Q: A tryptophan sits in a loop of this target, a transcriptional regulator from Gammaproteobacteria. How does a two-helix minibinder fit the surface around it?

Target: MIENDSVTRFIKLYGDVYRCLHASWDKHENYPSAESQAVMNHLLLAGPLTISEAARHFDRAQSAMSELIDRLQAHGLVTRIKDERDRRRTLIWLTEQGRQMQQRLQEVLNRELLRQSLQQLPEAQQQQLFGSMEALVVAAQTILSQQRKHHHE

Starting binder: MSLWERFFELADQLARVNAQMQQLEAQAAAFRRRARGRVSREFREYAERLFARRMRRLVREMDRLAAEYNEVDRQLDEQ

A: The binder's first helix lies against target Tyr18 and reaches His42 and His57. Its second runs from target Phe58 past that tryptophan, Trp25, to Arg19 and Lys27. All structures and outcomes here are computed, not measured in an assay.

Q: What comes of the first trial, A29V in the first helix with N70F in the second?

A: Computed binding goes up sharply, and this becomes the current lead. Asn70 only grazes target Trp25 and Lys27, whereas Phe70 rests against Trp25. Val29 adds light contact with target His42, Leu45 and Ala46. Pairing two aromatic rings plausibly helps, but the mutations share the credit.

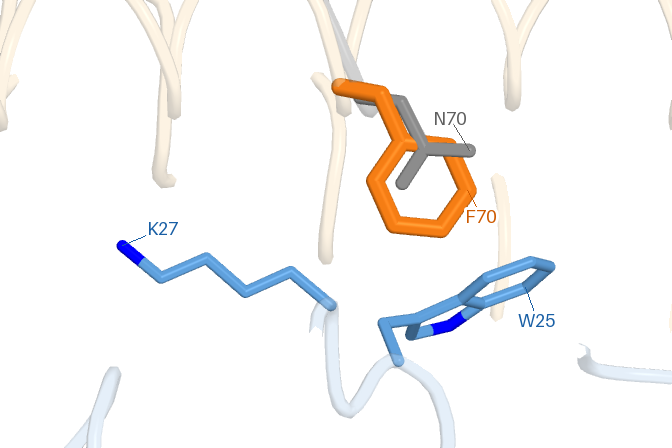
N70F near target Trp25 and Lys27, with the old side chain gray, the new one orange and target residues blue. These views use one predicted model apiece and draw its polar contacts as dashes; the description keeps to bonds found in a majority of the models.

Q: What about M21I with R56K?

A: The pair is predicted to weaken binding and is dropped. Ile21 loses methionine's contact with target Ala34. Lys56 keeps the salt bridge and backbone hydrogen bond to target Asp59, but lacks arginine's bond to the Phe58 backbone. Either loss could matter.

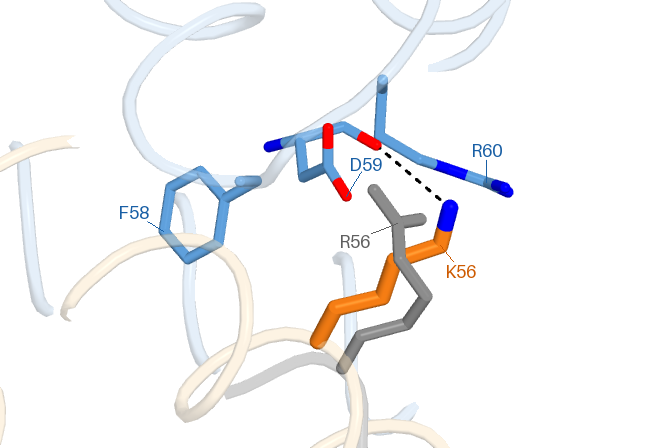
R56K beside target Phe58, Asp59 and Arg60.

Q: And A11R with R56Y?

A: Computed binding falls steeply, and no reliable pose emerges. Arginine may be too bulky where Ala11 meets target Tyr18, and tyrosine cannot replace the salt bridge to target Asp59, though both explanations are inferences.

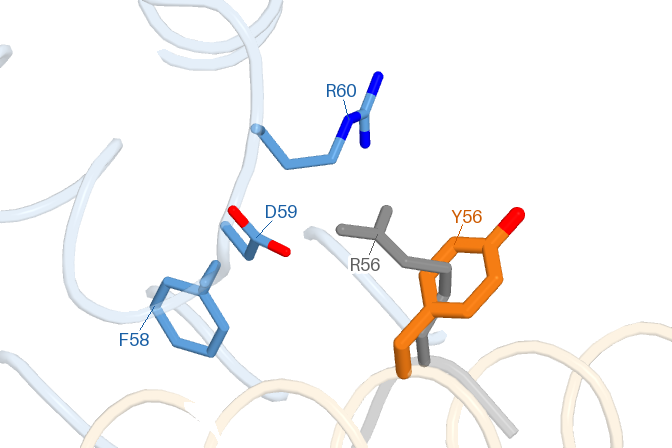
R56Y with target Phe58, Asp59 and Arg60.

Q: What does A15R do in the first helix?

A: Predicted binding is about the same, so the current lead stays. Neither alanine nor arginine makes steady contact with the target here.

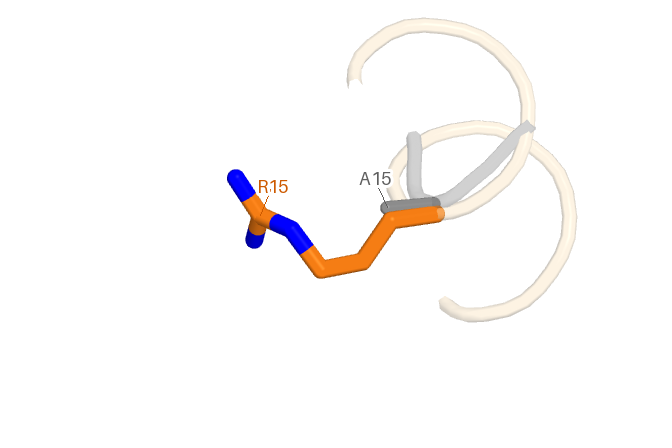
A15R, with no target residue close enough to draw.

Q: How do M55E and D63W fare in the second helix?

A: This variant is expected to be a weaker binder, and it sits differently. Met55's packing against target Phe58 disappears, as does Asp63's faint contact with target Ala34, and neither replacement finds a partner. A carboxylate probably suits that aromatic neighbor less than methionine does.

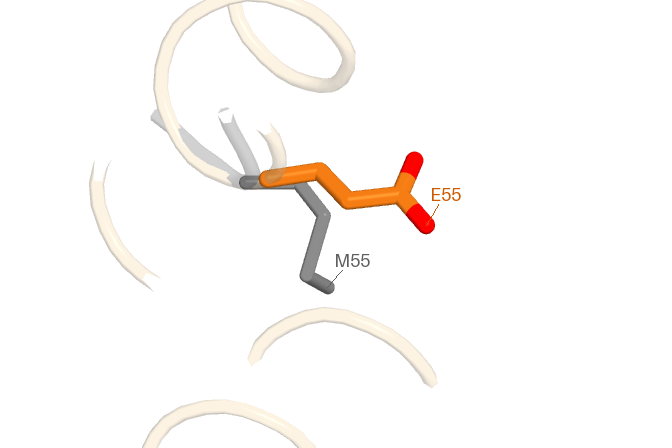
M55E, with the old binder laid onto the new pose and no target residue near enough to draw.

Q: What about A66E alone?

A: It is expected to reduce affinity. Ala66 lies against target Trp25, while Glu66 instead hydrogen bonds to target Tyr31 and Gln37. Those bonds apparently do not repay the cost of putting a charge in a small nonpolar contact.

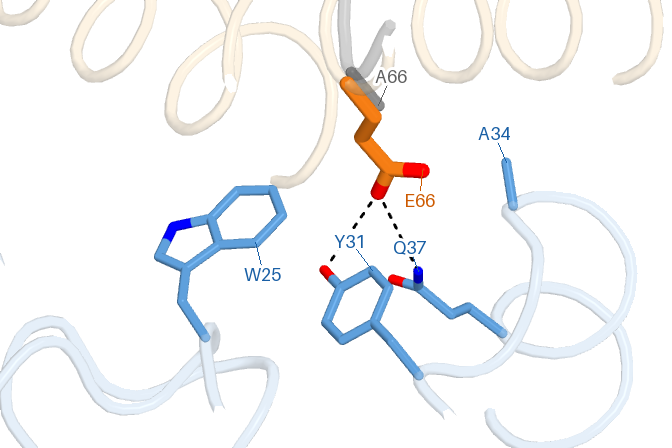
A66E among target Trp25, Tyr31, Ala34 and Gln37.

Q: And the neighboring mutations E25D and A26P?

A: Computed binding holds level, and neither is carried forward. Asp25 keeps glutamate's hydrogen bonds to target His42 and His57, and Pro26 meets target Leu45 more fully than alanine does. Proline tends to strain a helix, however, so gains and costs may cancel.

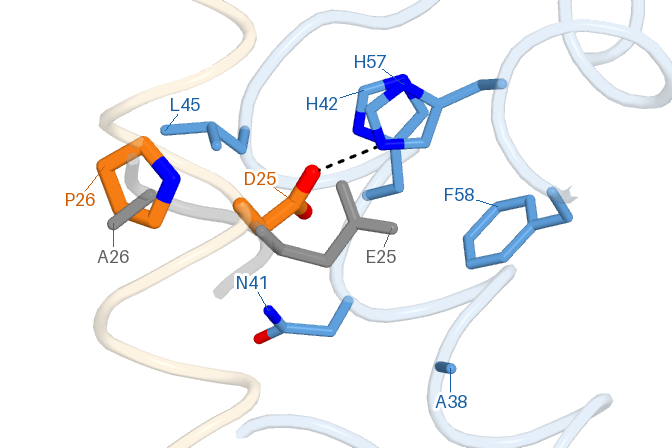
E25D and A26P near target His42, Leu45 and His57.

Q: What happens with M21Y and R56Y?

A: They are predicted to weaken binding greatly. In the current lead, Met21 touches target Ala34 and Arg56 bonds to target Phe58 and Asp59. The variant's placement is too uncertain to say what either tyrosine does.

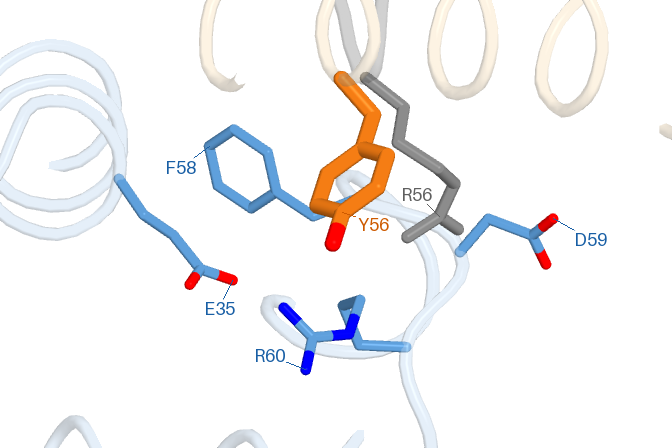
R56Y near target Glu35, Phe58, Asp59 and Arg60.

Q: How about F7W with D77N?

A: A much weaker binder is expected, with no dependable pose. Tryptophan may crowd the spot where Phe7 meets target Tyr18 and Arg19, while asparagine lacks the charge behind Asp77's salt bridges to target Arg19 and Lys27.

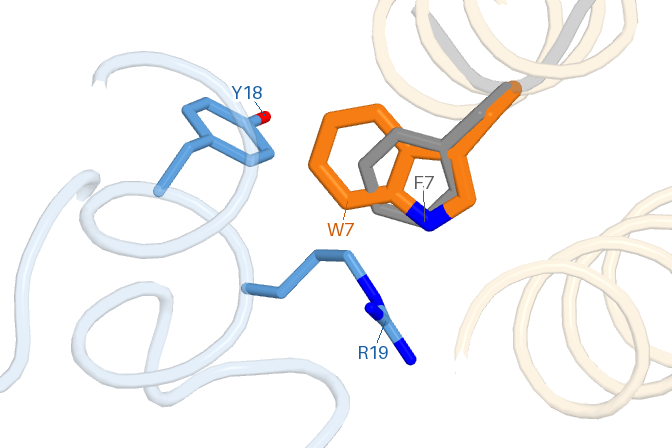
F7W by target Tyr18 and Arg19, with the variant laid onto the earlier design's pose.

Q: What do W4L and A26I do in the first helix?

A: They are predicted to strengthen binding, and both join the current lead. Trp4 covers target Ile11, Gly15 and Arg19, while Leu4 keeps only Ile11. Ile26, like alanine, just brushes target Leu45. These contacts do not explain the gain.

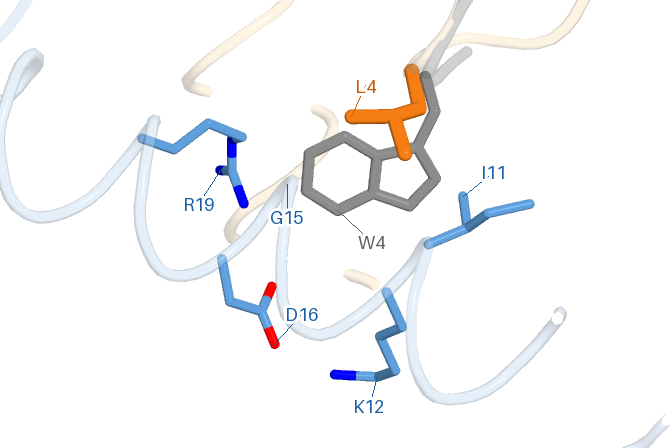
W4L near target Ile11, Gly15 and Arg19.

Q: And F8L with D73Y?

A: Computed binding hardly moves, so the current lead stands. Leu8 touches target Tyr14, Gly15 and Tyr18, just as phenylalanine does. Tyr73 trades salt bridges to target Arg19 and Lys27 for packing against Arg19, and new contacts elsewhere may compensate.

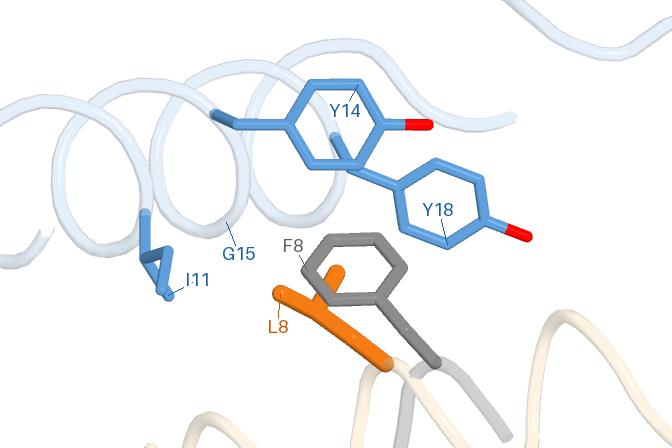
F8L against target Ile11, Tyr14, Gly15 and Tyr18.

Q: What about L4R with F70H?

A: Computed binding goes far down, and the binder cannot be placed reliably. Leu4 and Phe70 rest on target Ile11 and Tyr31 respectively in the current lead, so more polar side chains may spoil either patch.

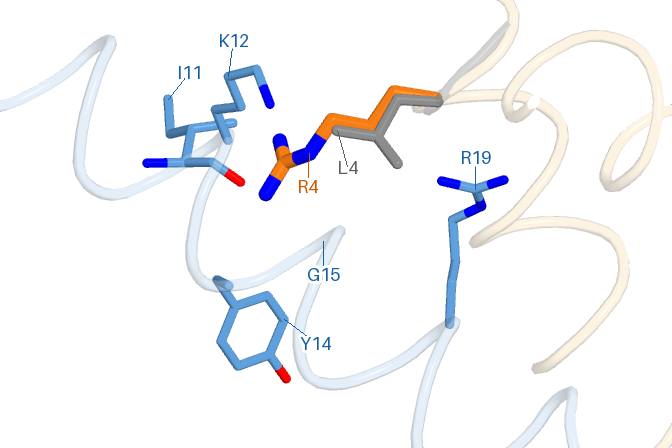
L4R near target Ile11, Lys12 and Arg19, with the variant laid onto the earlier design's pose.

Q: How do D63L and F70W turn out?

A: They are expected to reduce affinity substantially. Leu63 touches target Ala34 but cannot keep aspartate's hydrogen bond to its backbone. Trp70 leaves target Tyr31 for Ser24, Asp26 and Lys27, suggesting that the larger ring does not fit phenylalanine's place. Several packing contacts elsewhere also vanish.

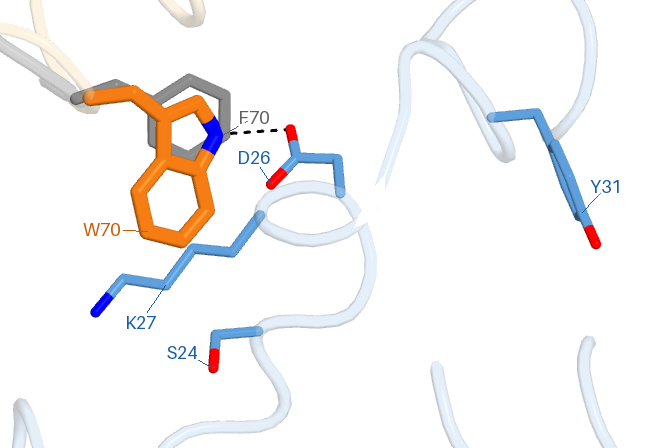
F70W among target Ser24, Asp26, Lys27 and Tyr31.

Q: And R56E with D73W?

A: Predicted binding weakens markedly, and the pose shifts, leaving both new residues without steady contacts. Asp73's salt bridges to target Arg19 and Lys27 are gone. Arg56 only skims target Phe58 and Arg60 in the current lead, but glutamate there might be repelled by target Asp59.

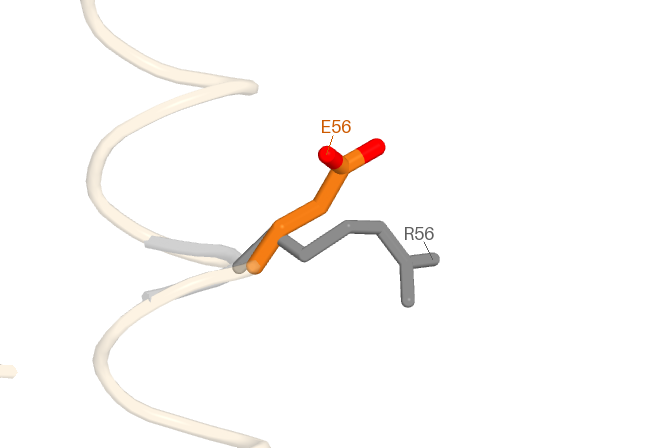
R56E, with the old binder laid onto the new pose and no target residue within drawing range.

Q: What follows from E25Q with F70N?

A: Computed binding goes down. Gln25 gives up target His42 and His57 to bond with Asn41 and the Ala38 backbone, which suggests that the histidines prefer a carboxylate. Asn70 hydrogen bonds to target Trp25 but loses phenylalanine's contact with Tyr31, so either mutation could be responsible.

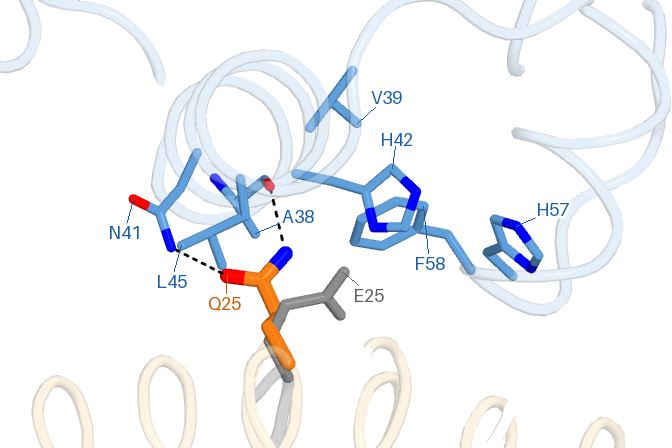
E25Q among target Ala38, Asn41, His42 and His57.

Q: What does E25D do by itself?

A: It is expected to enhance affinity, and it enters the current lead. Asp25 no longer packs against target His57 but keeps the hydrogen bonds to both histidines, while binder Ile26 and Val29 settle onto target Leu45. The shorter acid may let the helix sit closer. Its earlier neutral result could reflect the accompanying proline or the different background.

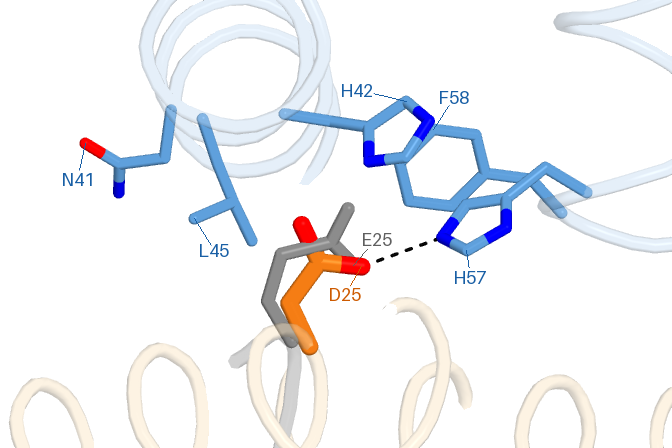
E25D beside target His42, Leu45 and His57.

Q: How about R32Q with V59I?

A: Expected affinity is essentially unchanged, and neither is kept. Gln32 loses arginine's hydrogen bond to target His57, while Ile59 adds target Ala38 to valine's contacts with Ala34 and Glu35. The effects may offset each other.

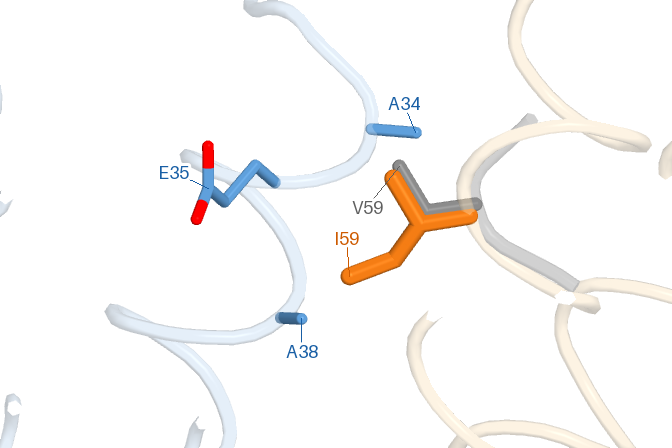
V59I against target Ala34, Glu35 and Ala38.

Q: And F7W with V29N?

A: This is expected to be a far weaker binder, with no trustworthy pose. Tryptophan may again be too large for Phe7's place by target Tyr18 and Arg19, and polar asparagine is probably a poor substitute for Val29 against target Leu45.

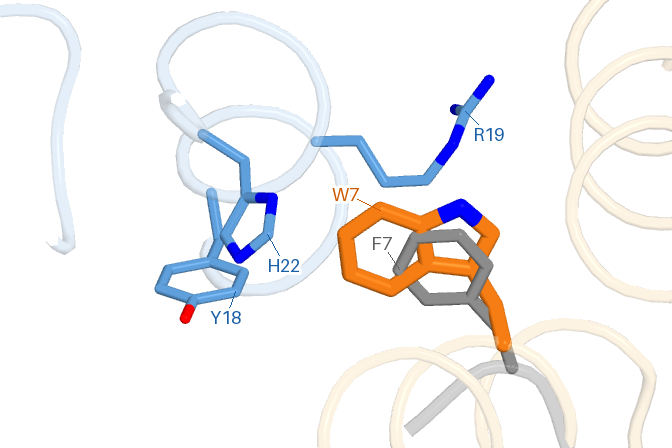
F7W near target Tyr18, Arg19 and His22.

Q: Which design comes out best overall?

A: The one carrying W4L, E25D, A26I, A29V and N70F, which is predicted to bind far more strongly than the start.

Its sequence: MSLLERFFELADQLARVNAQMQQLDIQAVAFRRRARGRVSREFREYAERLFARRMRRLVREMDRLAAEYFEVDRQLDEQ

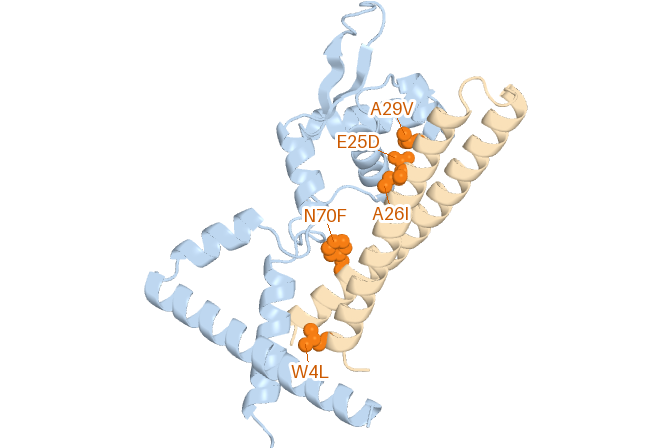
The whole final complex, with the target pale blue, the binder pale orange and side chains that differ from the start as orange spheres.

Q: So what does this target want from a binder?

A: The predictions favor a short acid at binder position 25, facing target His42 and His57, and alanine over glutamate at 66, against target Trp25. Single mutations support those two choices, while the rest is inferred from paired mutations and contacts.

For packing, they favor Phe70 against target Trp25 and Tyr31, Phe7 and a small Ala11 against target Tyr18, and aliphatic residues at 26 and 29 against target Leu45. Leucine suffices at binder position 4, and Met21 and Met55 cover target Ala38 and Phe58 respectively. For polar contacts, they favor Arg56 by target Asp59 and Asp63 by the target's Ala34 backbone. Acids at 73 and 77 complement target Arg19 and Lys27, although tyrosine at 73 is tolerated alongside F8L.

The predictions argue against tryptophan at binder positions 7 and 70, against replacing Arg56, and against charged or polar side chains at the nonpolar contacts made by 4, 11, 29, 55, 66 and 70.